Designing a minibinder against a DUF721 domain-containing protein

We start with a minibinder of 77 residues, built from three helices, sitting against a DUF721 domain-containing protein from Acidimicrobiales. All the structures and binding effects described here are predicted by computer, and none has been measured.

The target sequence: MTWESSYNKKKQPQKINTLLNSLMHKLAGTSTDEIDQIFENWVSIIGEKLAEYSRPTHIKNNCLYIQVDDSAVAKELQWRNENIIEKINTTLPNTSIKETKIRLKKEN

The starting binder: SYVEEEALRILEEAVELLDPPPNSPYYYLSKRERKSIIRRRLNYAERMMEEEAKIRRRYSLAATIMDVLIDRIRELL

Structure prediction before any mutation:
Amino acid sequence: MTWESSYNKKKQPQKINTLLNSLMHKLAGTSTDEIDQIFENWVSIIGEKLAEYSRPTHIKNNCLYIQVDDSAVAKELQWRNENIIEKINTTLPNTSIKETKIRLKKEN
Amino acid sequence: SYVEEEALRILEEAVELLDPPPNSPYYYLSKRERKSIIRRRLNYAERMMEEEAKIRRRYSLAATIMDVLIDRIRELL
């Protein structure tokens, strides 16, 4: 049975994802295609405690960029760099992350 | 969400302001005027998203990506 849900009048967020990807290409030279899977699995990858204070932002040249809330978290993630990379590539076998870069979120 | 959609619209306009085409309402503004507008709009969008993140107690993926885009636009100014 086919119903017309694909043209449903409910506002869908497809435009926001398309525009985000377009701007990421234009301004940062990368896509948003792979980051969604890492973002969804972040707790599984990094653990609940560290995931509360960190989040993956994008991938460029096989480098995962991670935003963190404070320097203690940054240090911990730097110490675990190889373990994080292994966990990502094991959890998401279609990825090929080779390094991470950690950026401290600045207070506004 | 509404906040994310509005913030994204602001970012799209900020990118146009960086190098407006001839049919843009911004085409005849000076580079200095355009930079001033960009800074104010980016500050507004950033504040909107930070306030929503505080209410939700977390950042969405869209908000996280837009924070990167804001930083990148600021680097181009």

The binder presents its first and third helices to the target. From the first, E5, L8, E12 and V15 lie along a largely hydrophobic stretch of target running from I16 to L27. From the third, I65, M66, L69 and I73 cover the target's L20, L23, M24 and L27, while L61 rests against its I35, D36 and F39. The binder's Y59, T64 and V68 meet a target strand carrying R55, T57 and H58. Among the polar links, binder D67 forms a salt bridge with target K105 and a hydrogen bond with target Q67, and binder R72 hydrogen-bonds to the backbone of target L27.

Each variant makes its substitutions in the binder and is compared with the running best, which at first is this starting design.

1. We change L to T at position 11, I to L at position 65 and L to R at position 76, and the variant is expected to hurt binding badly. L65 meets the target's L20, M24 and T32 just as isoleucine does, and R76 makes fuller contact with target L27. But T11 gives up a light touch on target L23, binder D67 loses its hydrogen bond, and binder R72 comes close to target K60. That pairing of positive charges may contribute, though we cannot single out one cause.

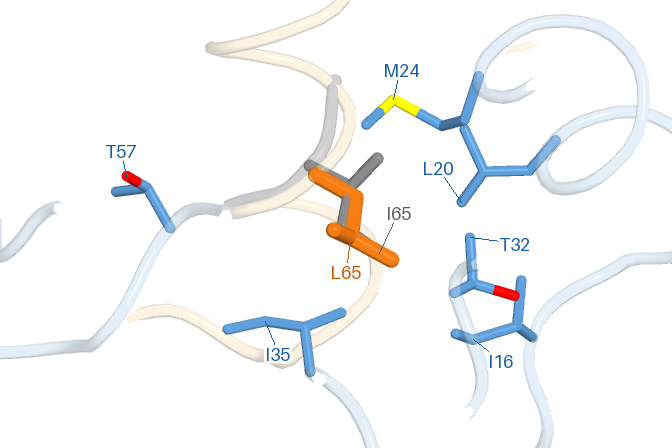
I to L at position 65 near target L20, M24 and T32, with the old side chain gray, the new one orange and target residues blue. Only one of the repeated predictions is pictured each time, with dashes for its possible hydrogen bonds; a bond that most other predictions lack is treated as absent in the text.

2. V to L at position 15, with L to M at position 61, is expected to hurt. L15 keeps target L27 but lets go of K26, and M61 keeps target D36 and F39 but lets go of I35. Binder L8 also leaves target L20. Both new side chains are still hydrophobic, so shape is the likelier problem.

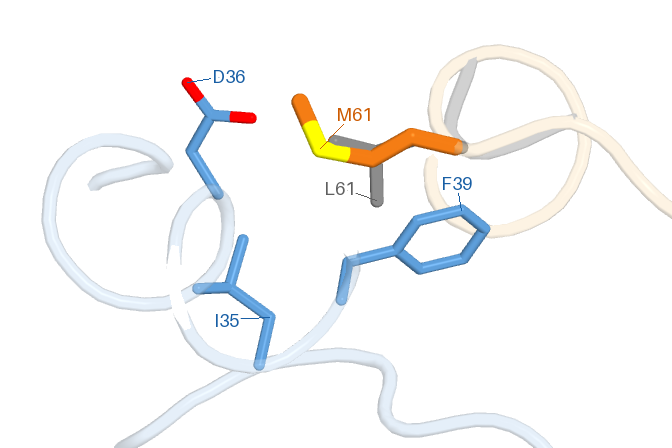
L to M at position 61, beside target I35, D36 and F39.

3. Here we have V to I at position 15 and L to I at position 61, a pair expected to hurt a great deal. I15 trades target K26 for L23, while I61 keeps only target F39, losing I35 and D36. Isoleucine branches right next to the backbone, which may stop it from spreading across this patch as leucine does. Binder T64 and D67 gain polar links to target R55, evidently without making up the difference.

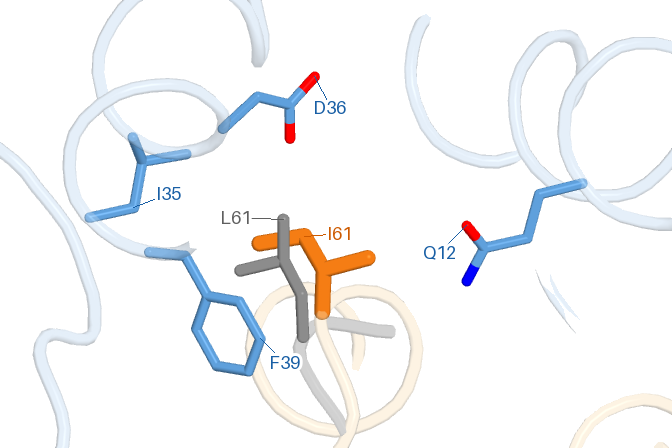
L to I at position 61, with target Q12, I35, D36 and F39.

4. Now take L to I at position 8, E to K at position 50 and L to F at position 69. Together they are expected to hurt severely. The binder can no longer be placed reliably, so we reason from the old contacts. L8 lies against target I16, L19 and L20, and L69 against target L23, M24 and L27, where a ring might be too bulky. K50 would also put a positive charge near target K105. Any of these could matter.

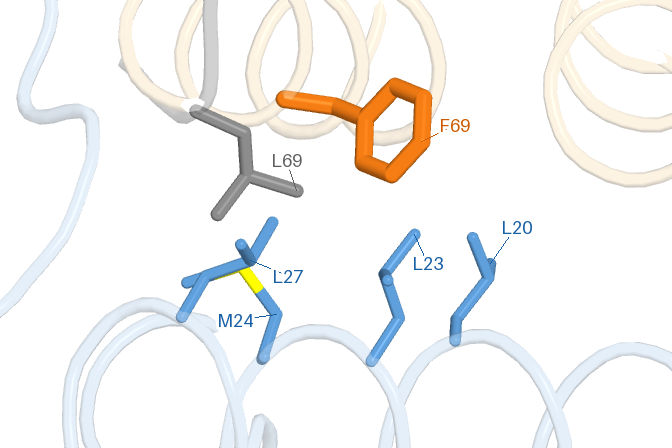
L to F at position 69, among target L20, L23, M24 and L27.

5. With L to E at position 8 and E to R at position 12, we again expect the change to hurt badly. No dependable arrangement of the complex emerges. Glutamate would bring a charge to the hydrophobic spot that L8 covers, which is usually costly, while arginine reverses the charge of a residue lying against target L19. The first seems the more natural explanation, but the two are not separated.

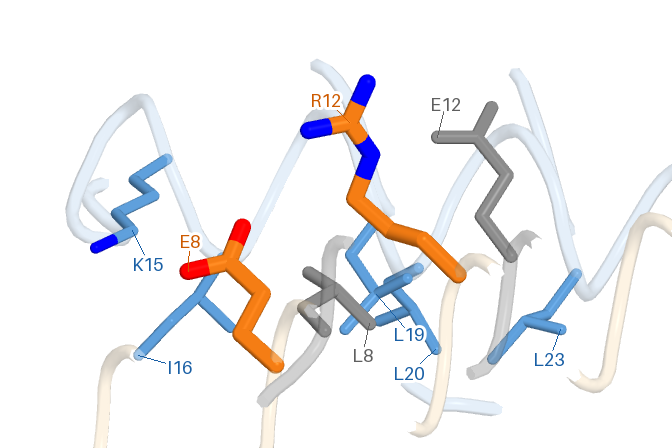
L to E at position 8 and E to R at position 12, near target K15, I16, L19 and L20.

6. This variant combines E to L at position 50 with D to Q at position 67, and is expected to hurt. Position 50 only grazes target K105, before and after. At position 67, the salt bridge to K105 and the hydrogen bond to target Q67 fade to glancing contacts, and binder Y59 also loses K105. Removing both acids near that lysine may be the cost.

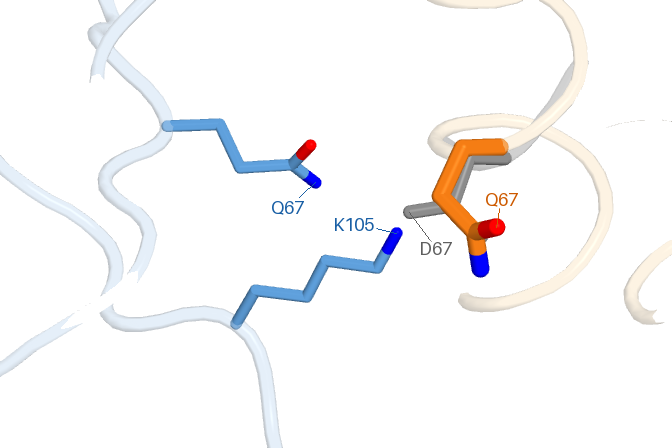
D to Q at binder position 67, beside the target's Q67 and K105.

7. L to M at position 8 and L to I at position 11 are expected to hurt heavily. The binder's placement becomes uncertain, although both substitutions are chemically mild. In the running best, L8 sits against target I16, L19 and L20, and L11 just brushes target L23. Perhaps this face needs leucine's particular shape, but we have no trustworthy new contacts to check that against.

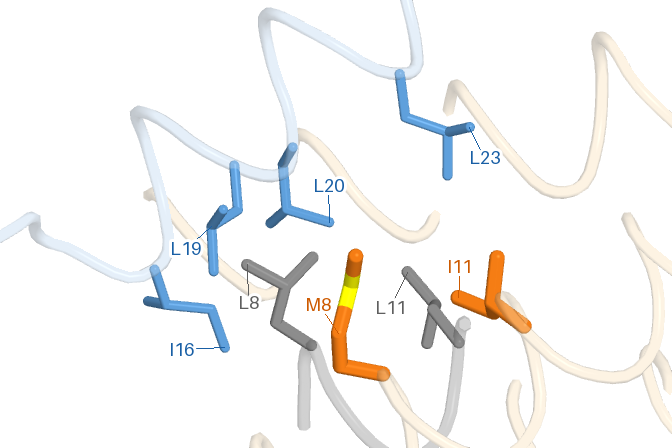
L to M at position 8 and L to I at position 11, facing target I16, L19, L20 and L23.

8. We make S to L at position 60, L to P at position 61 and L to Y at position 76. This set is expected to hurt greatly, and it yields no convincing model of the complex. S60 and L76 have only marginal contacts, with target F39 and L27 respectively. Proline at position 61 is a plausible suspect, since it constrains the backbone where the third helix begins and removes the leucine that reaches target I35, D36 and F39.

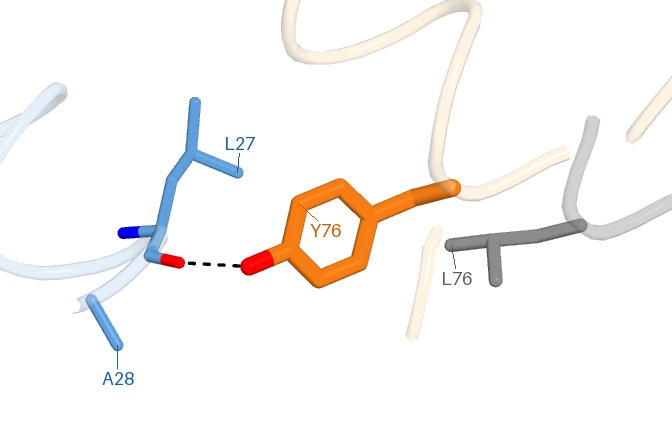
L to Y at position 76, next to target L27 and A28.

9. Pairing E to L at position 50 with I to V at position 65 is expected to hurt. L50 merely skims target N108. Valine, one carbon shorter than isoleucine, keeps target T32 but no longer reaches L20 or M24. Lost hydrophobic contact is a reasonable explanation, although the same leucine at position 50 appears in variant 6 and could share the blame.

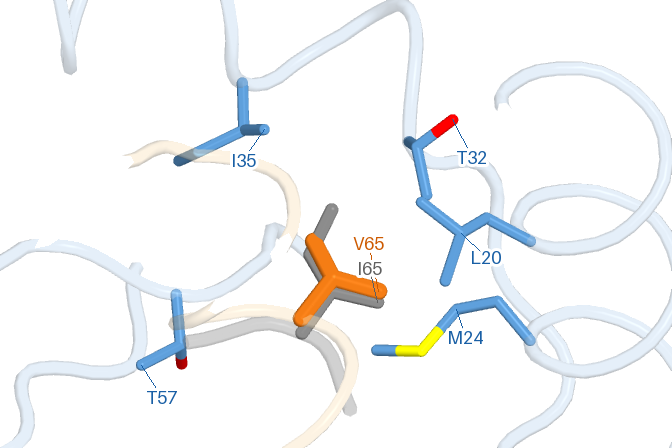
I to V at position 65, with target L20, M24, T32 and I35.

10. For E to I at position 5 and T to I at position 64, the expectation is that they hurt. I5 stays against target I16, and I64 adds target F39 to its contacts with R55 and T57. Meanwhile, the salt bridge to target K105 passes from binder D67 to E50. These contacts do not explain the setback.

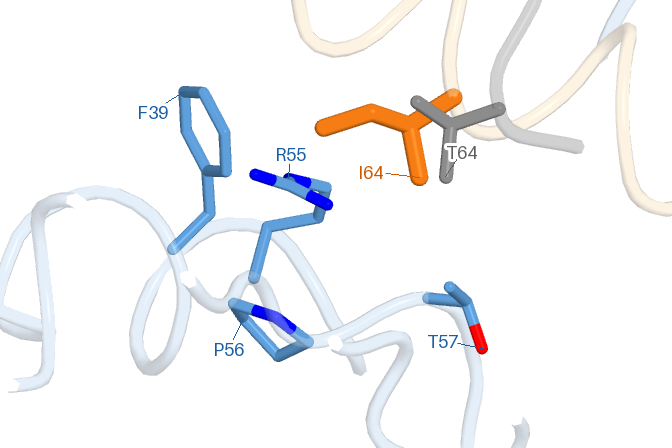
T to I at position 64, near target F39, R55, P56 and T57.

11. Three substitutions come together here: L to F at position 11, V to I at position 15 and S to T at position 60. They are expected to hurt by a wide margin. F11 engages target L20 and L23, and T60 remains marginal, but the binder shifts. I15 now meets target L23 instead of K26 and L27, and binder L8 loses target I16 and L19. The added bulk may be levering the first helix out of its seat.

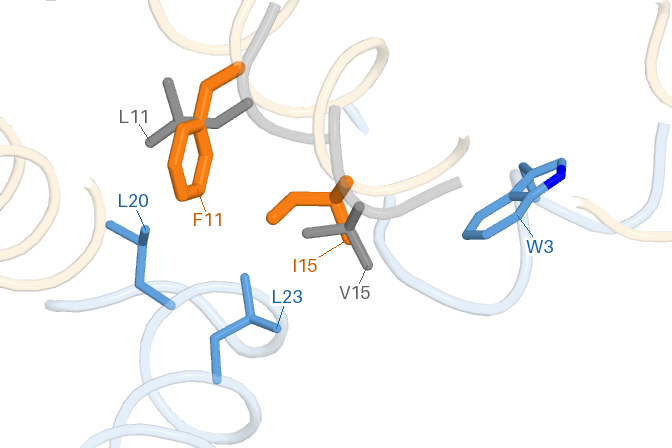
V to I at position 15 and L to F at position 11 near target W3, L20 and L23, with the old binder laid onto the new pose.

12. E to K at position 50, Y to I at position 59 and L to Y at position 69 are expected to hurt severely. Where the binder sits is left unresolved. As in variant 4, we have a lysine near target K105 and a ring at position 69, so repulsion and crowding remain entangled. We also remove the tyrosine that lies against target R55 and K105.

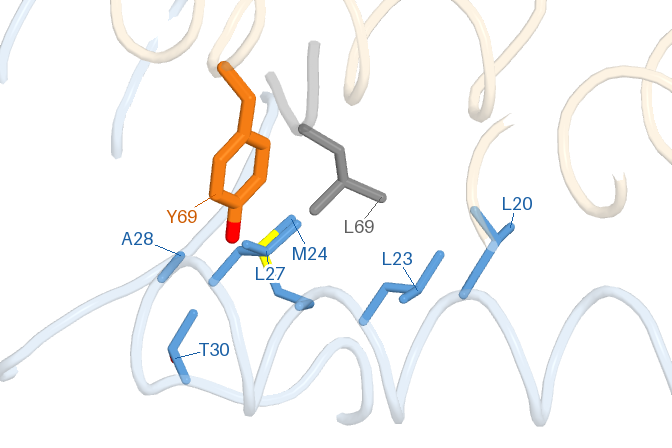
L to Y at position 69 near target L23, M24 and L27, with the variant laid onto the earlier design's pose.

13. Changing E to D at position 5 and L to K at position 69 is expected to hurt a lot. The binder adopts a different orientation. D5 exchanges target I16 for a hydrogen bond to Q12. K69 leaves target L23 and L27 and hydrogen-bonds to N17, N21 and the backbone of T57. A likely reading is that the charged tip seeks polar partners away from the hydrophobic patch that leucine covers.

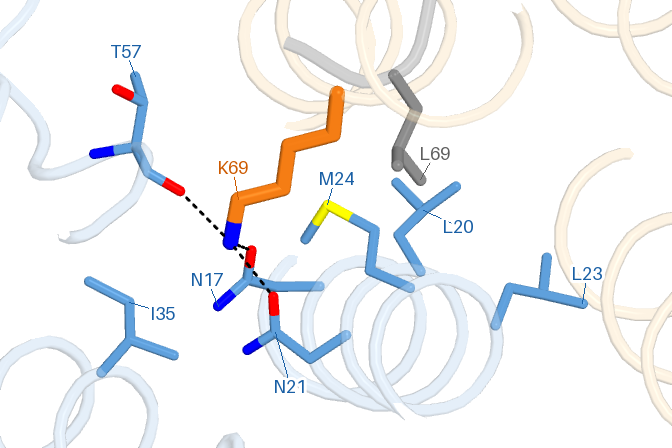
L to K at position 69, with target N17, L20, N21, M24 and T57.

14. We try V to L at position 68 with R to E at position 72, and expect it to hurt sharply. L68 retains target M24 and H58 but loses T57. E72 forms a salt bridge with target R103, while giving up both arginine's contact with target L27 and its backbone hydrogen bond there. The new ion pair seems a poor exchange for what is lost.

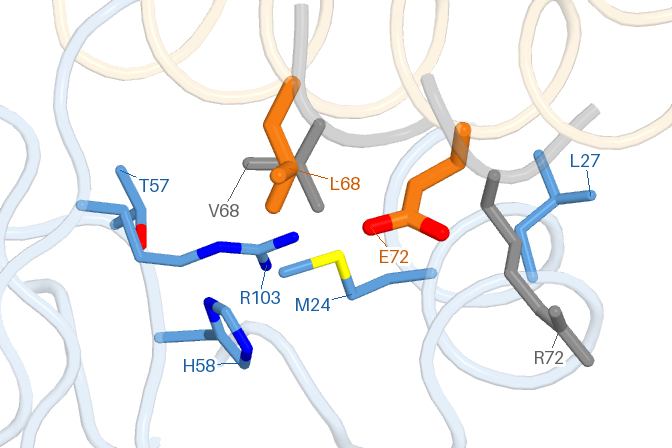
V to L at position 68 and R to E at position 72, among target M24, L27, T57, H58 and R103.

15. The combination of S to T at position 60, A to L at position 62 and T to A at position 64 is expected to hurt badly. L62 gains real contact with target L20, but A64 loses target T57, and T60 drifts off F39. The binder shifts, parting its L8 from target L20, V15 from K26 and L61 from D36. Enlarging one side chain while shrinking another may tilt the helix.

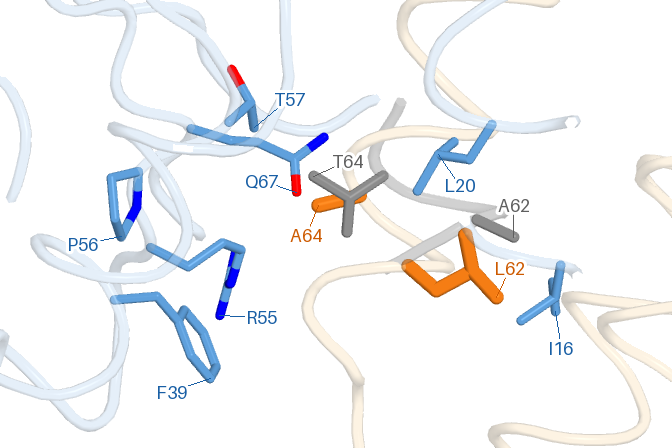
T to A at position 64 and A to L at position 62, near target L20, F39, R55 and T57.

16. E to D at position 50, with L to F at position 61, is expected to help. The shorter acid turns a faint contact with target K105 into a salt bridge. F61 keeps target I35, D36 and F39, and its broad ring may cover them better than leucine, methionine or isoleucine does. Binder L8 loses target L20 and binder V68 loses H58, yet the pair comes out ahead. We cannot divide the credit, and both substitutions go forward in the new running best.

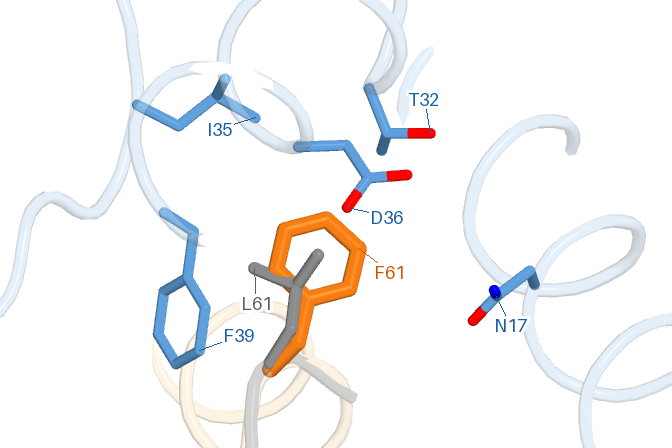
L to F at position 61, beside target N17, I35, D36 and F39.

17. On that background we make S to D at position 1, R to F at position 58 and D to N at position 67, which are expected to hurt greatly. The complex has no reliable predicted arrangement. N67 removes the charge that pairs with target K105, but binder D50 offers that lysine another partner. Neither S1 nor R58 has a lasting target contact, so the old contacts hardly account for so large an effect.

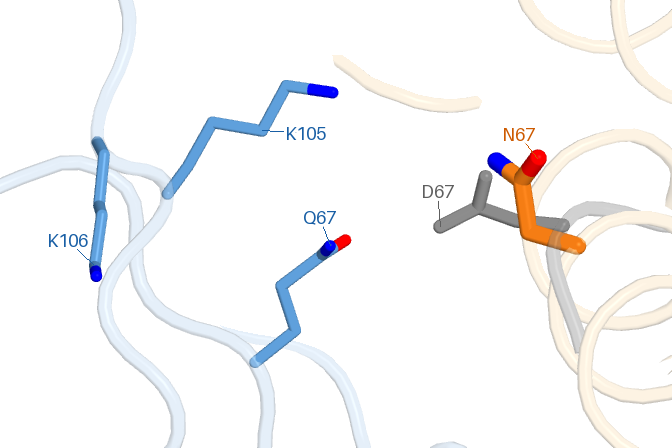
D to N at binder position 67, near the target's Q67, K105 and K106.

18. D to L at position 67, R to F at position 72 and L to K at position 76 are expected to help. F72 lies against target M24 and A28, where arginine meets L27, and K76 firms up the contact with L27, presumably through its long carbon chain. L67 abandons both of aspartate's polar links, perhaps affordably because binder D50 holds target K105 and now hydrogen-bonds to N108. Binder I65 and V68 come away from target M24, so the ring may be taking over their role there. All three substitutions are kept, with none tested alone.

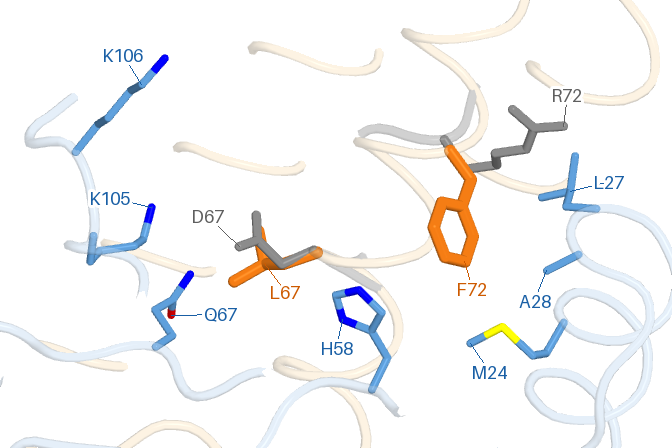
R to F at position 72 and D to L at position 67, with target M24, L27, A28, Q67 and K105.

The overall best is variant 18, which carries D50, F61, L67, F72 and K76. Its interface is modelled with confidence, and it is predicted to bind far better than the starting design.

The final binder: SYVEEEALRILEEAVELLDPPPNSPYYYLSKRERKSIIRRRLNYAERMMDEEAKIRRRYSFAATIMLVLIDFIREKL

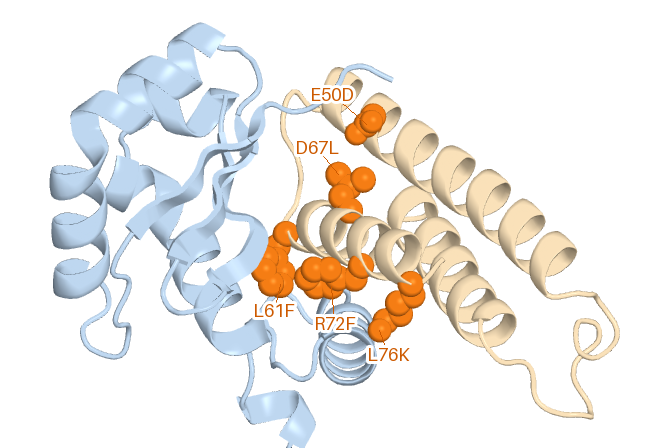
The whole final complex, with the target pale blue, the binder pale orange and the side chains that differ from the start as orange spheres.

So what does this target want? Since every variant bundles substitutions, we have to read the patterns with care. The predictions favor a closely fitted hydrophobic face over the target's stretch from I16 to A28. That means keeping the binder's leucines at positions 8 and 69 and its valine at 15, supported by I65, M66 and I73. They favor phenylalanine at position 61, against target I35, D36 and F39, and at position 72, against target M24 and A28, along with lysine at 76 beside target L27. Along the target's strand, they favor retaining the binder's Y59, T64 and V68.

For target K105, the predictions favor a short acid at binder position 50, and with that in place the acid at 67 can give way to leucine. They argue against charge at positions 8 and 69, rings at 69, proline at 61, lysine at 50 and extra bulk at 11 and 15. Here, a new hydrogen bond or salt bridge is not expected to pay for a disturbed hydrophobic fit.